The starting design is a 94-residue helical minibinder set against an RNA polymerase sigma subunit from Prevotellaceae.

Target sequence: MDNSSDTLRLDKFSRQLHNYLLLAHKSALLVSDVDKANLNILLTMLGGLDKDIIDAYYGLFGETAKPVEQLALKYRVTQDALREIIAKDLHRLSISPEWQMMMRRMKPIVQKKIGFTI

Starting design: SGLPLKILREARINVQAILSNPDATPRWAVAGLDAIKNKLEEVIAKGIGIPEAKKILKQTKKAKKLAEKGDPSLETALRELLRMVEEEIAAVEQ

Modelled complex:
């Protein structure tokens, strides 16, 4: 399962959001219910289909994480097309002022874990 | 506590997140209200026990229209939505 995340073509800013989404799946301590509500608002900005893909890929909000192979079959696209959809979604959010504001408000330990320095 | 209370508390947090962010874009308010709307539609469809869900949904849709228009009445509509959610939390907690 870990190999699918390594095949995404992510720039530095998209990588920060990607890392936060992984953390949100793994750690209720570091990503609280309030943090998850804000994340849900952020992801809702993508639109319903794109949000469903991100929620499923990262296993958010009570879902188990789904591999690219399964999601590509579900949405009737190639695995590479699905990876591009995910990467474009992450890029669009990662450059948004809403994400930048969220990142600046994070605790320093979380900022460090996602690769946001300063 | 149960699923109805969890859903209502999440809605409260979402409304508060919109109200407490003075630098929020109109997109943030619309997205936050869409998140609440989608969850309430699910509640109604599945028959989850929130007696006032339809009224809260109606107010959520009203607030969303105001947010889309950039209408200055949005804050008032959000505070009414917050009041309705808080009342329903109190009712469900009984």
């Amino acid at each position: 399962m870990d190999n699918s995340s390594d095949t995404l073509r992510l720039d530095k800013f998209s990588r920060q959001l990607h890392n936060y989404l992984l953390l949100a799946h793994k750690s209720a301590l570091l990503v609280s219910d309030v943090d998850k509500a804000n994340l849900n608002i952020l992801l809702t900005m993508l639109g319903g289909l794109d949000k469903d893909i991100i929620d499923a890929y990262y296993g958010l909000f009570g879902e188990t994480a789904k591999p690219v192979e399964q999601l590509a079959l579900k949405y009737r696209v190639t695995q590479d097309a699905l990876r591009e959809i995910i990467a474009k979604d992450l890029h669009r959010l990662s450059i948004s002022p809403e994400w930048q504001m969220m990142m600046r408000r994070m605790k320093p330990i979380v900022q460090k874990k996602i690769g946001f320095t300063i | 506590s149960g699923l109805p209370l969890k859903i209502l508390r999440e809605a409260r947090i979402n409304v508060q997140a919109i109200l407490s962010n003075p630098d929020a874009t109109p997109r943030w308010a619309v997205a936050g209200l869409d998140a609440i709307k989608n969850k309430l539609e699910e509640v109604i469809a599945k028959g989850i026990g929130i007696p006032e869900a339809k009224k809260i949904l109606k107010q959520t849709k009203k607030a969303k229209k105001l947010a889309e228009k950039g209408d200055p009445s949005l804050e008032t509509a959000l505070r009414e939505l917050l009041r309705m959610v808080e009342e329903e939390i109190a009712a469900v907690e009984q």

The binder's second helix makes much of the contact. Its Trp28 rests on the target's Asn38, Ile41, Leu42 and Glu98, its Ala31 meets Ile41, Thr44 and Met45, and its Arg27 lies along Met45 while forming a salt bridge with Glu98. From the preceding loop, Thr25 hydrogen-bonds to the target's Glu98 and Asn21 touches Met101. On the first helix, Ile13 leans on the target's Val34 and Ala37.

All structures and binding outcomes here are computed, and none has been checked by experiment. Each variant is built from and compared with the reference, the best design so far.

## Positions 13, 27 and 31

Would I13V, R27I and A31E tighten or loosen the grip on the target?

Loosen it greatly, in the prediction, and no reliable pose emerges. Isoleucine cannot reproduce binder Arg27's salt bridge to the target's Glu98, and Glu31 brings a charge to the target's largely nonpolar Ile41, Thr44 and Met45. Either could matter, and the trimming of binder Ile13 cannot be judged separately.

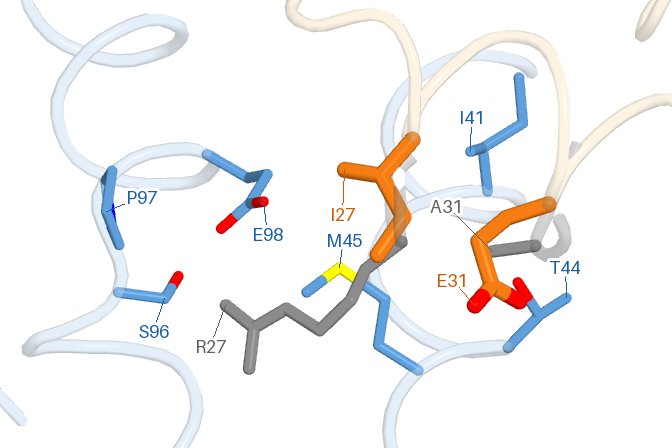
R27I and A31E near the target's Ile41, Thr44, Met45 and Glu98, with old side chains gray, new ones orange and target residues blue. In every panel, a dashed line is a polar contact in that particular model; the text counts only contacts that most of the models share.

## Positions 17, 28 and 31

Should A17L, W28V and A31P be avoided?

As a set, yes: predicted binding drops sharply, with no dependable placement. Valine offers much less surface than the binder's Trp28 spreads over the target's Asn38, Ile41, Leu42 and Glu98. Proline may also distort the second helix, while leucine adds bulk where binder Ala17 only grazes the target's Asn38 and Ile41.

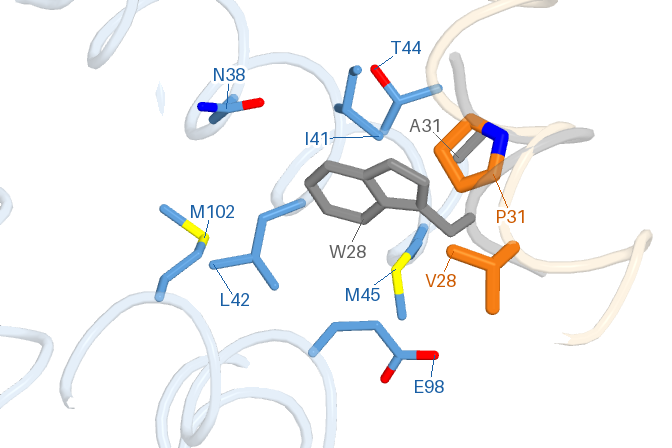
W28V and A31P, overlaid on the earlier pose, beside the target's Asn38, Ile41, Leu42 and Met45.

## Positions 25, 27 and 35

Is combining T25D, R27D and A35V harmful or helpful?

Very harmful, apparently; the model cannot settle on a pose. The binder's Thr25 and Arg27 both engage the target's Glu98, so two aspartates plausibly turn attraction into repulsion. The effect of valine at binder position 35, on the fringe of the target's Asn40 and Thr44, is unknown.

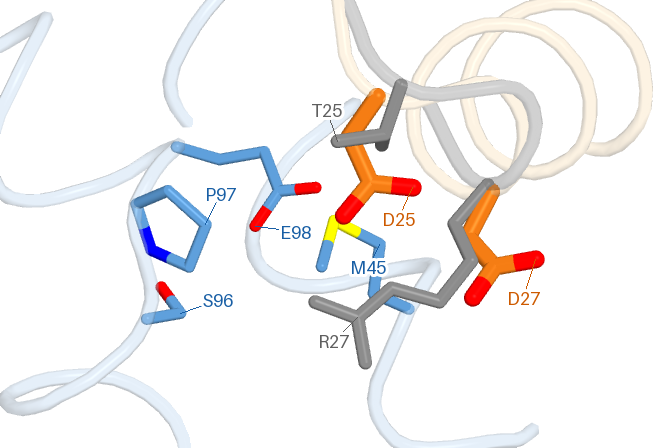
R27D and T25D, overlaid on the earlier pose, near the target's Met45 and Glu98.

## Positions 21, 28 and 35

Do N21H, W28F and A35Y leave binding increased, decreased or unchanged?

Increased, by prediction, and this variant becomes the reference. Where the binder's Asn21 touches the target's Met101, His21 hydrogen-bonds to Asn38 and Arg105 and rests against the latter. Binder Phe28 keeps the target's Asn38, Ile41 and Glu98 but gives up Leu42, and Tyr35 only skims the surface, as alanine does.

The binder's Ala17 also settles onto the target's Ala37 and Asn38, and its Ser20 backbone hydrogen-bonds to Arg105. The new polar links are an attractive explanation, but the three substitutions share the credit.

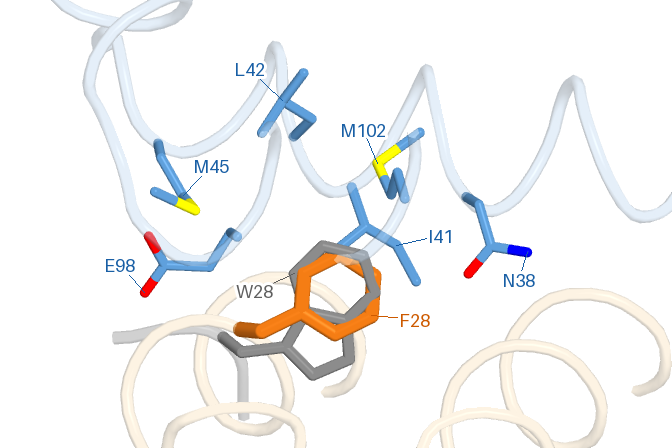
W28F among the target's Asn38, Ile41, Leu42 and Glu98.

## Positions 13, 27 and 28

Would I13S, R27D and F28W strengthen or weaken the hold?

Weaken it severely in the model, which finds no trustworthy pose. Asp27 puts a negative charge where the binder's arginine pairs with the target's Glu98, a likely cost. Ser13 withdraws nonpolar bulk from the target's Asp33 and Ala37. Tryptophan already fits binder position 28 in the starting design, so it is a less obvious suspect.

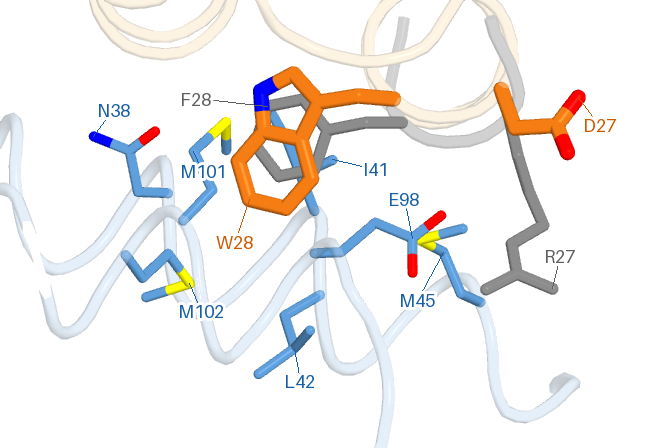
F28W and R27D beside the target's Asn38, Ile41, Met45 and Glu98.

## Position 13

Should I13G be avoided?

No, it gives a large predicted boost and is carried into the new reference. The binder's Ile13 presses on the target's Asp33 and Ala37, whereas Gly13 merely brushes Ala37. Lost contact does not itself explain a gain. Perhaps the branched, greasy side chain sits poorly beside a charged aspartate, or keeps the first helix from seating comfortably.

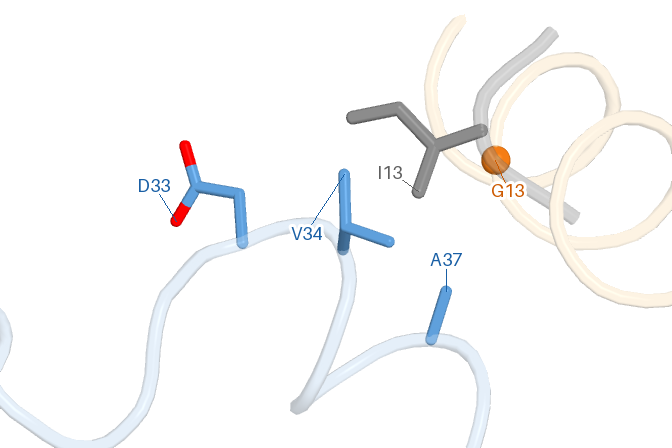
I13G opposite the target's Asp33, Val34 and Ala37.

## Positions 27 and 32

Is the pairing of R27N and G32A harmful or helpful?

Decidedly harmful, it appears, with no credible complex predicted. Asparagine lacks both the charge and the reach that let binder Arg27 engage the target's Glu98 and Met45. Binder Gly32 lies just off the target's Ile41, so even an added methyl group might crowd that spot.

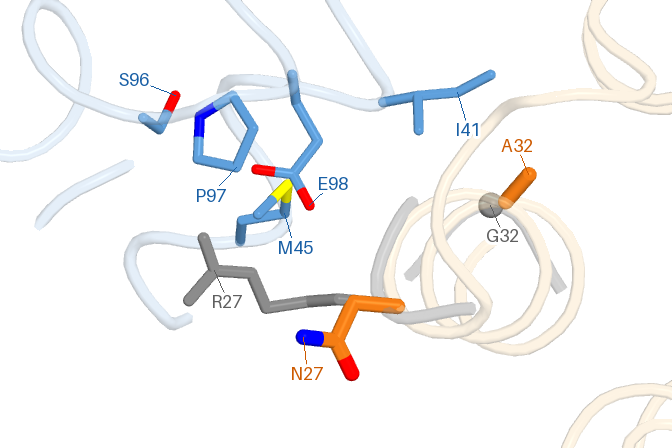
R27N and G32A near the target's Ile41, Met45 and Glu98.

## Positions 23 and 24

With D23N and A24V, does binding rise, fall or stay level?

It is predicted to stay about level, and the reference is kept. The binder's Asp23 rests on the target's Met101 and its Ala24 grazes it, while neither replacement holds a lasting contact. These light loop contacts seem dispensable here.

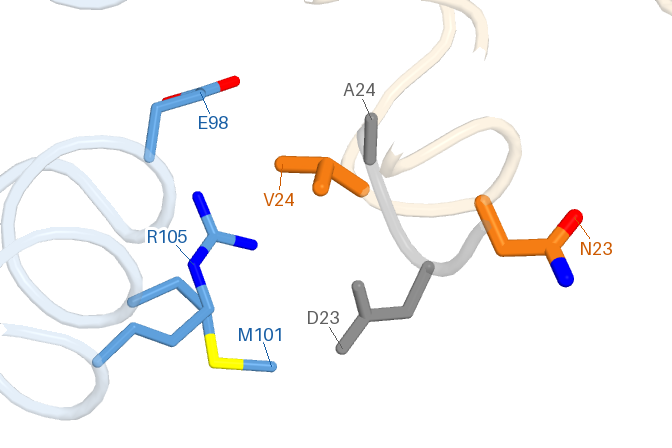
D23N and A24V near the target's Glu98, Met101 and Arg105.

## Positions 21, 31 and 85

Would H21D, A31F and V85T tighten or loosen the grip?

Loosen it considerably, as modelled. Binder Asp21 loses histidine's hydrogen bonds to the target's Asn38 and Arg105 and hardly reaches the arginine, despite its complementary charge. Binder Phe31 adds the target's Met45 to alanine's contact with Thr44, and Tyr35 gains Thr44. However, the binder's Thr25 no longer lies against the target's Glu98, nor its Arg27 against Met45, which may reflect crowding by the new ring. Binder position 85 stays off the interface.

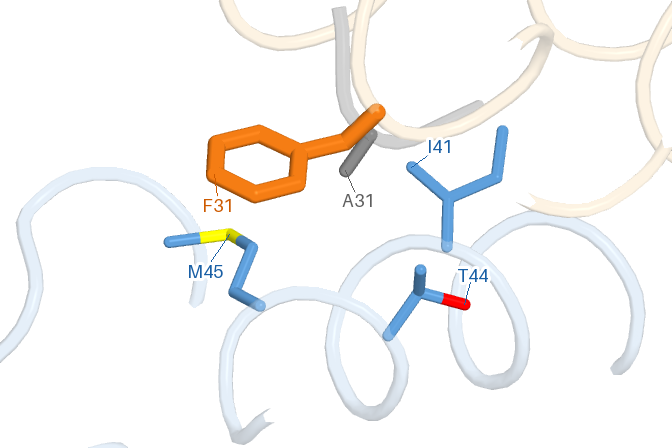
A31F against the target's Ile41, Thr44 and Met45.

## Positions 14, 17 and 35

Should N14T, A17E and Y35F be avoided?

Together, yes: expected binding falls steeply and the pose is uncertain. Glutamate puts a long, charged side chain where binder Ala17 fits against the target's Ala37 and Asn38, which could obstruct docking. Thr14 shortens and branches the binder residue resting on the target's Ile41, and Phe35 removes a hydroxyl from the ring beside the target's Asn40.

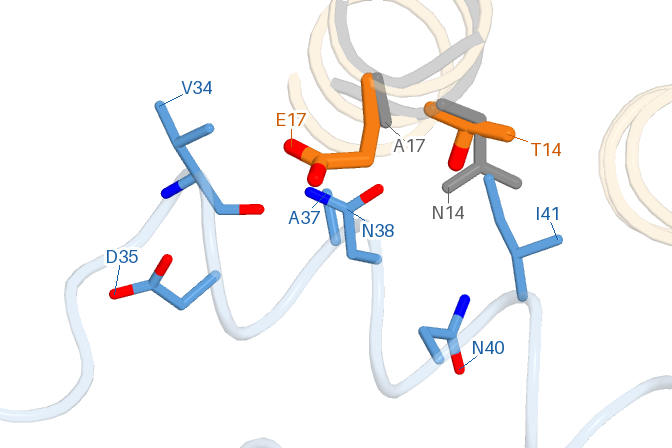
A17E and N14T, overlaid on the earlier pose, near the target's Ala37, Asn38 and Ile41.

## Positions 14 and 17

Are N14F and A17F harmful or helpful?

Strongly harmful, going by the prediction, and the binder shifts. Its Phe14 still meets the target's Ile41, but Phe17 leaves Ala37 and Asn38 for Met101. New contacts form between binder Glu10 and target Ala37, binder Phe28 and target Leu42, and binder Tyr35 and target Ile41. Meanwhile the binder's His21 loses its hydrogen bond to the target's Asn38, and its Ala31 and Tyr35 lift off Thr44 and Asn40. The two rings together seem too bulky for the original seat.

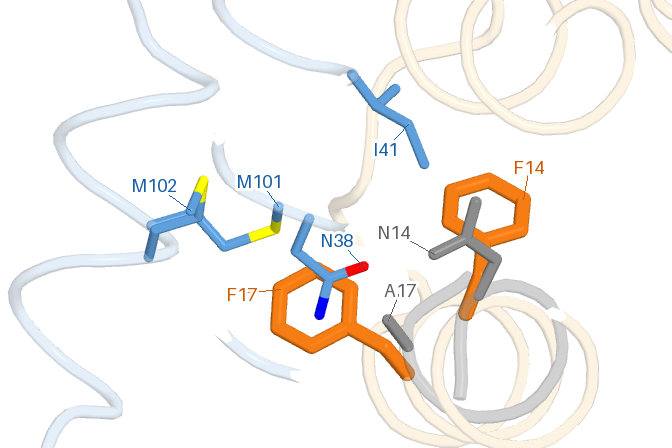
A17F and N14F, with the old binder overlaid on the new pose, near the target's Asn38, Ile41 and Met101.

## Positions 21, 28 and 35 again

Is binding increased, decreased or unchanged by H21D, F28W and Y35V?

Greatly decreased in the calculation, which yields no firm pose. Aspartate again replaces the binder histidine that links the target's Asn38 and Arg105, a plausible cause. The ring facing the target's Ile41 also grows, and the one on its Asn40 disappears, so the blame cannot be divided.

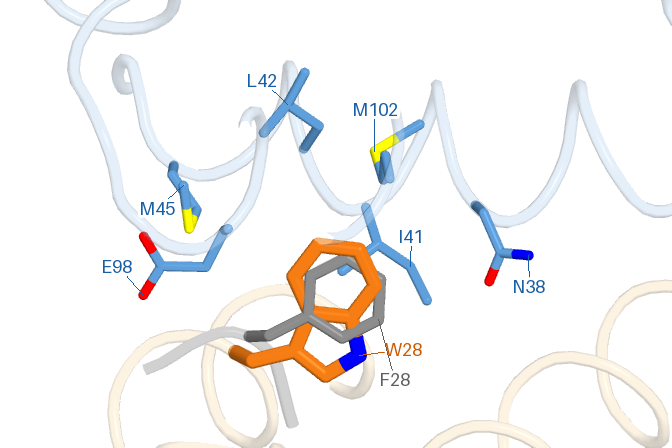
F28W beside the target's Asn38, Ile41, Leu42 and Glu98.

## Positions 14 and 27

Would N14R and R27L firm up or slacken the hold?

Slacken it drastically, by prediction, leaving no convincing placement. Leucine might suit the target's Met45, but it cannot pair with Glu98 as binder Arg27 does. The new arginine at binder position 14 brings bulk and charge to the target's nonpolar Ile41 and is poorly placed to substitute.

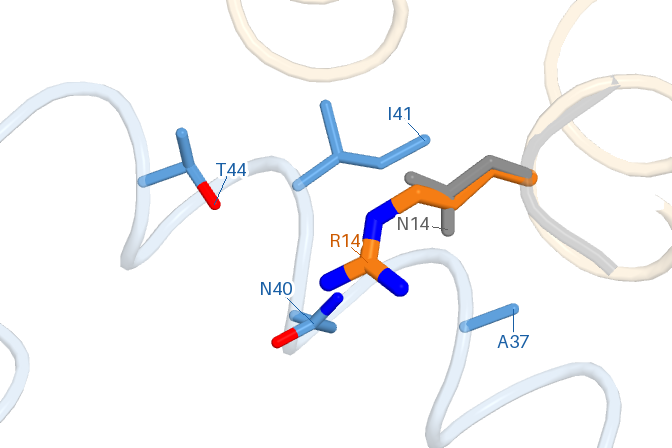
N14R, overlaid on the earlier pose, near the target's Ala37, Asn40, Ile41 and Thr44.

## Positions 21, 28 and 32

Should H21D, F28W and G32S be avoided?

In combination, yes: computed binding plunges and the docking is unresolved. The binder again lacks the histidine that bonds to the target's Asn38 and Arg105, while Trp28 and Ser32 both add volume near the target's Ile41. Lost bonds and crowding are both possible causes.

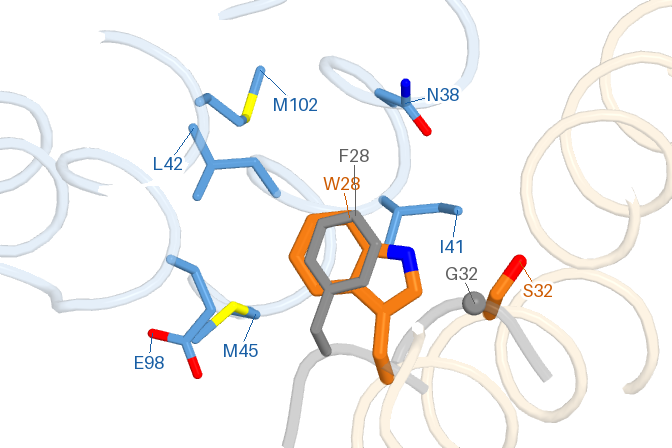
F28W and G32S near the target's Asn38, Ile41 and Met45.

## Position 28

Is F28E harmful or helpful?

Very harmful, the model suggests, and no secure pose remains. This lone substitution removes the binder ring covering the target's Asn38, Ile41 and Glu98. Glutamate probably fails twice over, giving up nonpolar packing and placing a negative charge beside the target's own.

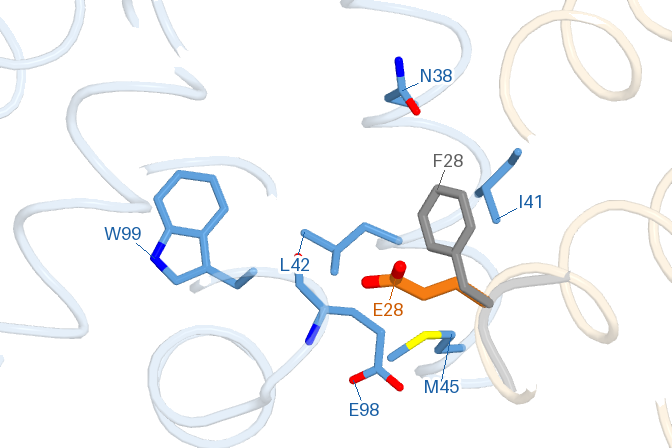
F28E, overlaid on the earlier pose, among the target's Asn38, Ile41, Leu42 and Glu98.

## Positions 26 and 66

Do P26K and L66A increase binding, decrease it or leave it unchanged?

They increase predicted binding, and both are kept. Neither binder position steadily touches the target before or after, so contacts do not explain the gain. An indirect effect on how the second and third helices sit is possible.

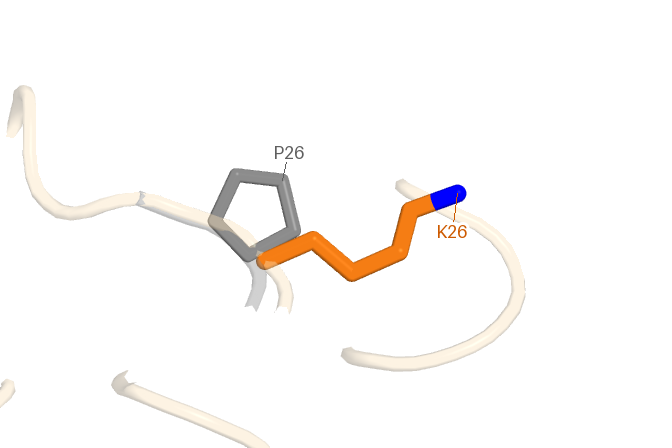
P26K, with no target residue close enough to be drawn.

## What the target wants

That last variant is the best overall, with a confidently modelled interface and far better predicted binding than the start. It carries I13G, N21H, P26K, W28F, A35Y and L66A.

Final design: SGLPLKILREARGNVQAILSHPDATKRFAVAGLDYIKNKLEEVIAKGIGIPEAKKILKQTKKAKKAAEKGDPSLETALRELLRMVEEEIAAVEQ

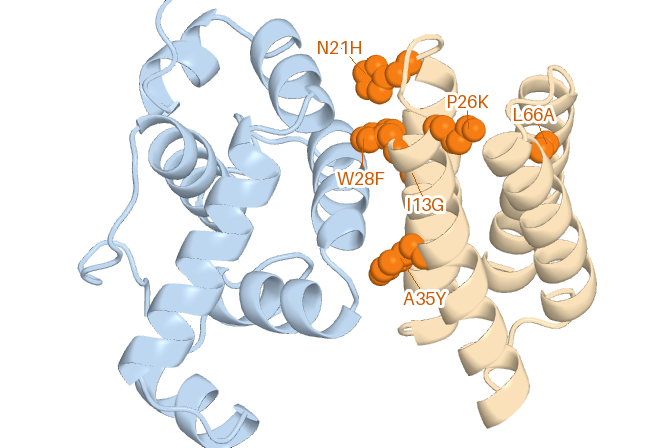
The final complex, with the target pale blue, the binder pale orange and side chains that differ from the start as orange spheres.

The predictions favor an aromatic ring at binder position 28, here phenylalanine, over the target's Asn38, Ile41 and Glu98. Beside it, they favor Arg27 spanning the target's Met45 and Glu98, with Thr25 hydrogen-bonding to that glutamate. Every variant lacking Arg27 fares much worse, though each has other substitutions too. Binder His21 supplies hydrogen bonds to the target's Asn38 and Arg105, and in the final model binder Asp23 adds a salt bridge to Arg105.

Around this core, the predictions favor small residues. Glycine at binder position 13 is the one gain traced to a single substitution, while the support for Ala17, Ala31 and Gly32 comes only from combined changes. The binder's Asn14 and Tyr35 complete the surface against the target's Ile41 and Asn40. The models disfavor acidic side chains facing the target's Glu98, variants with aspartate in place of binder His21, and added bulk where the helices lie close, even when that bulk makes new contacts.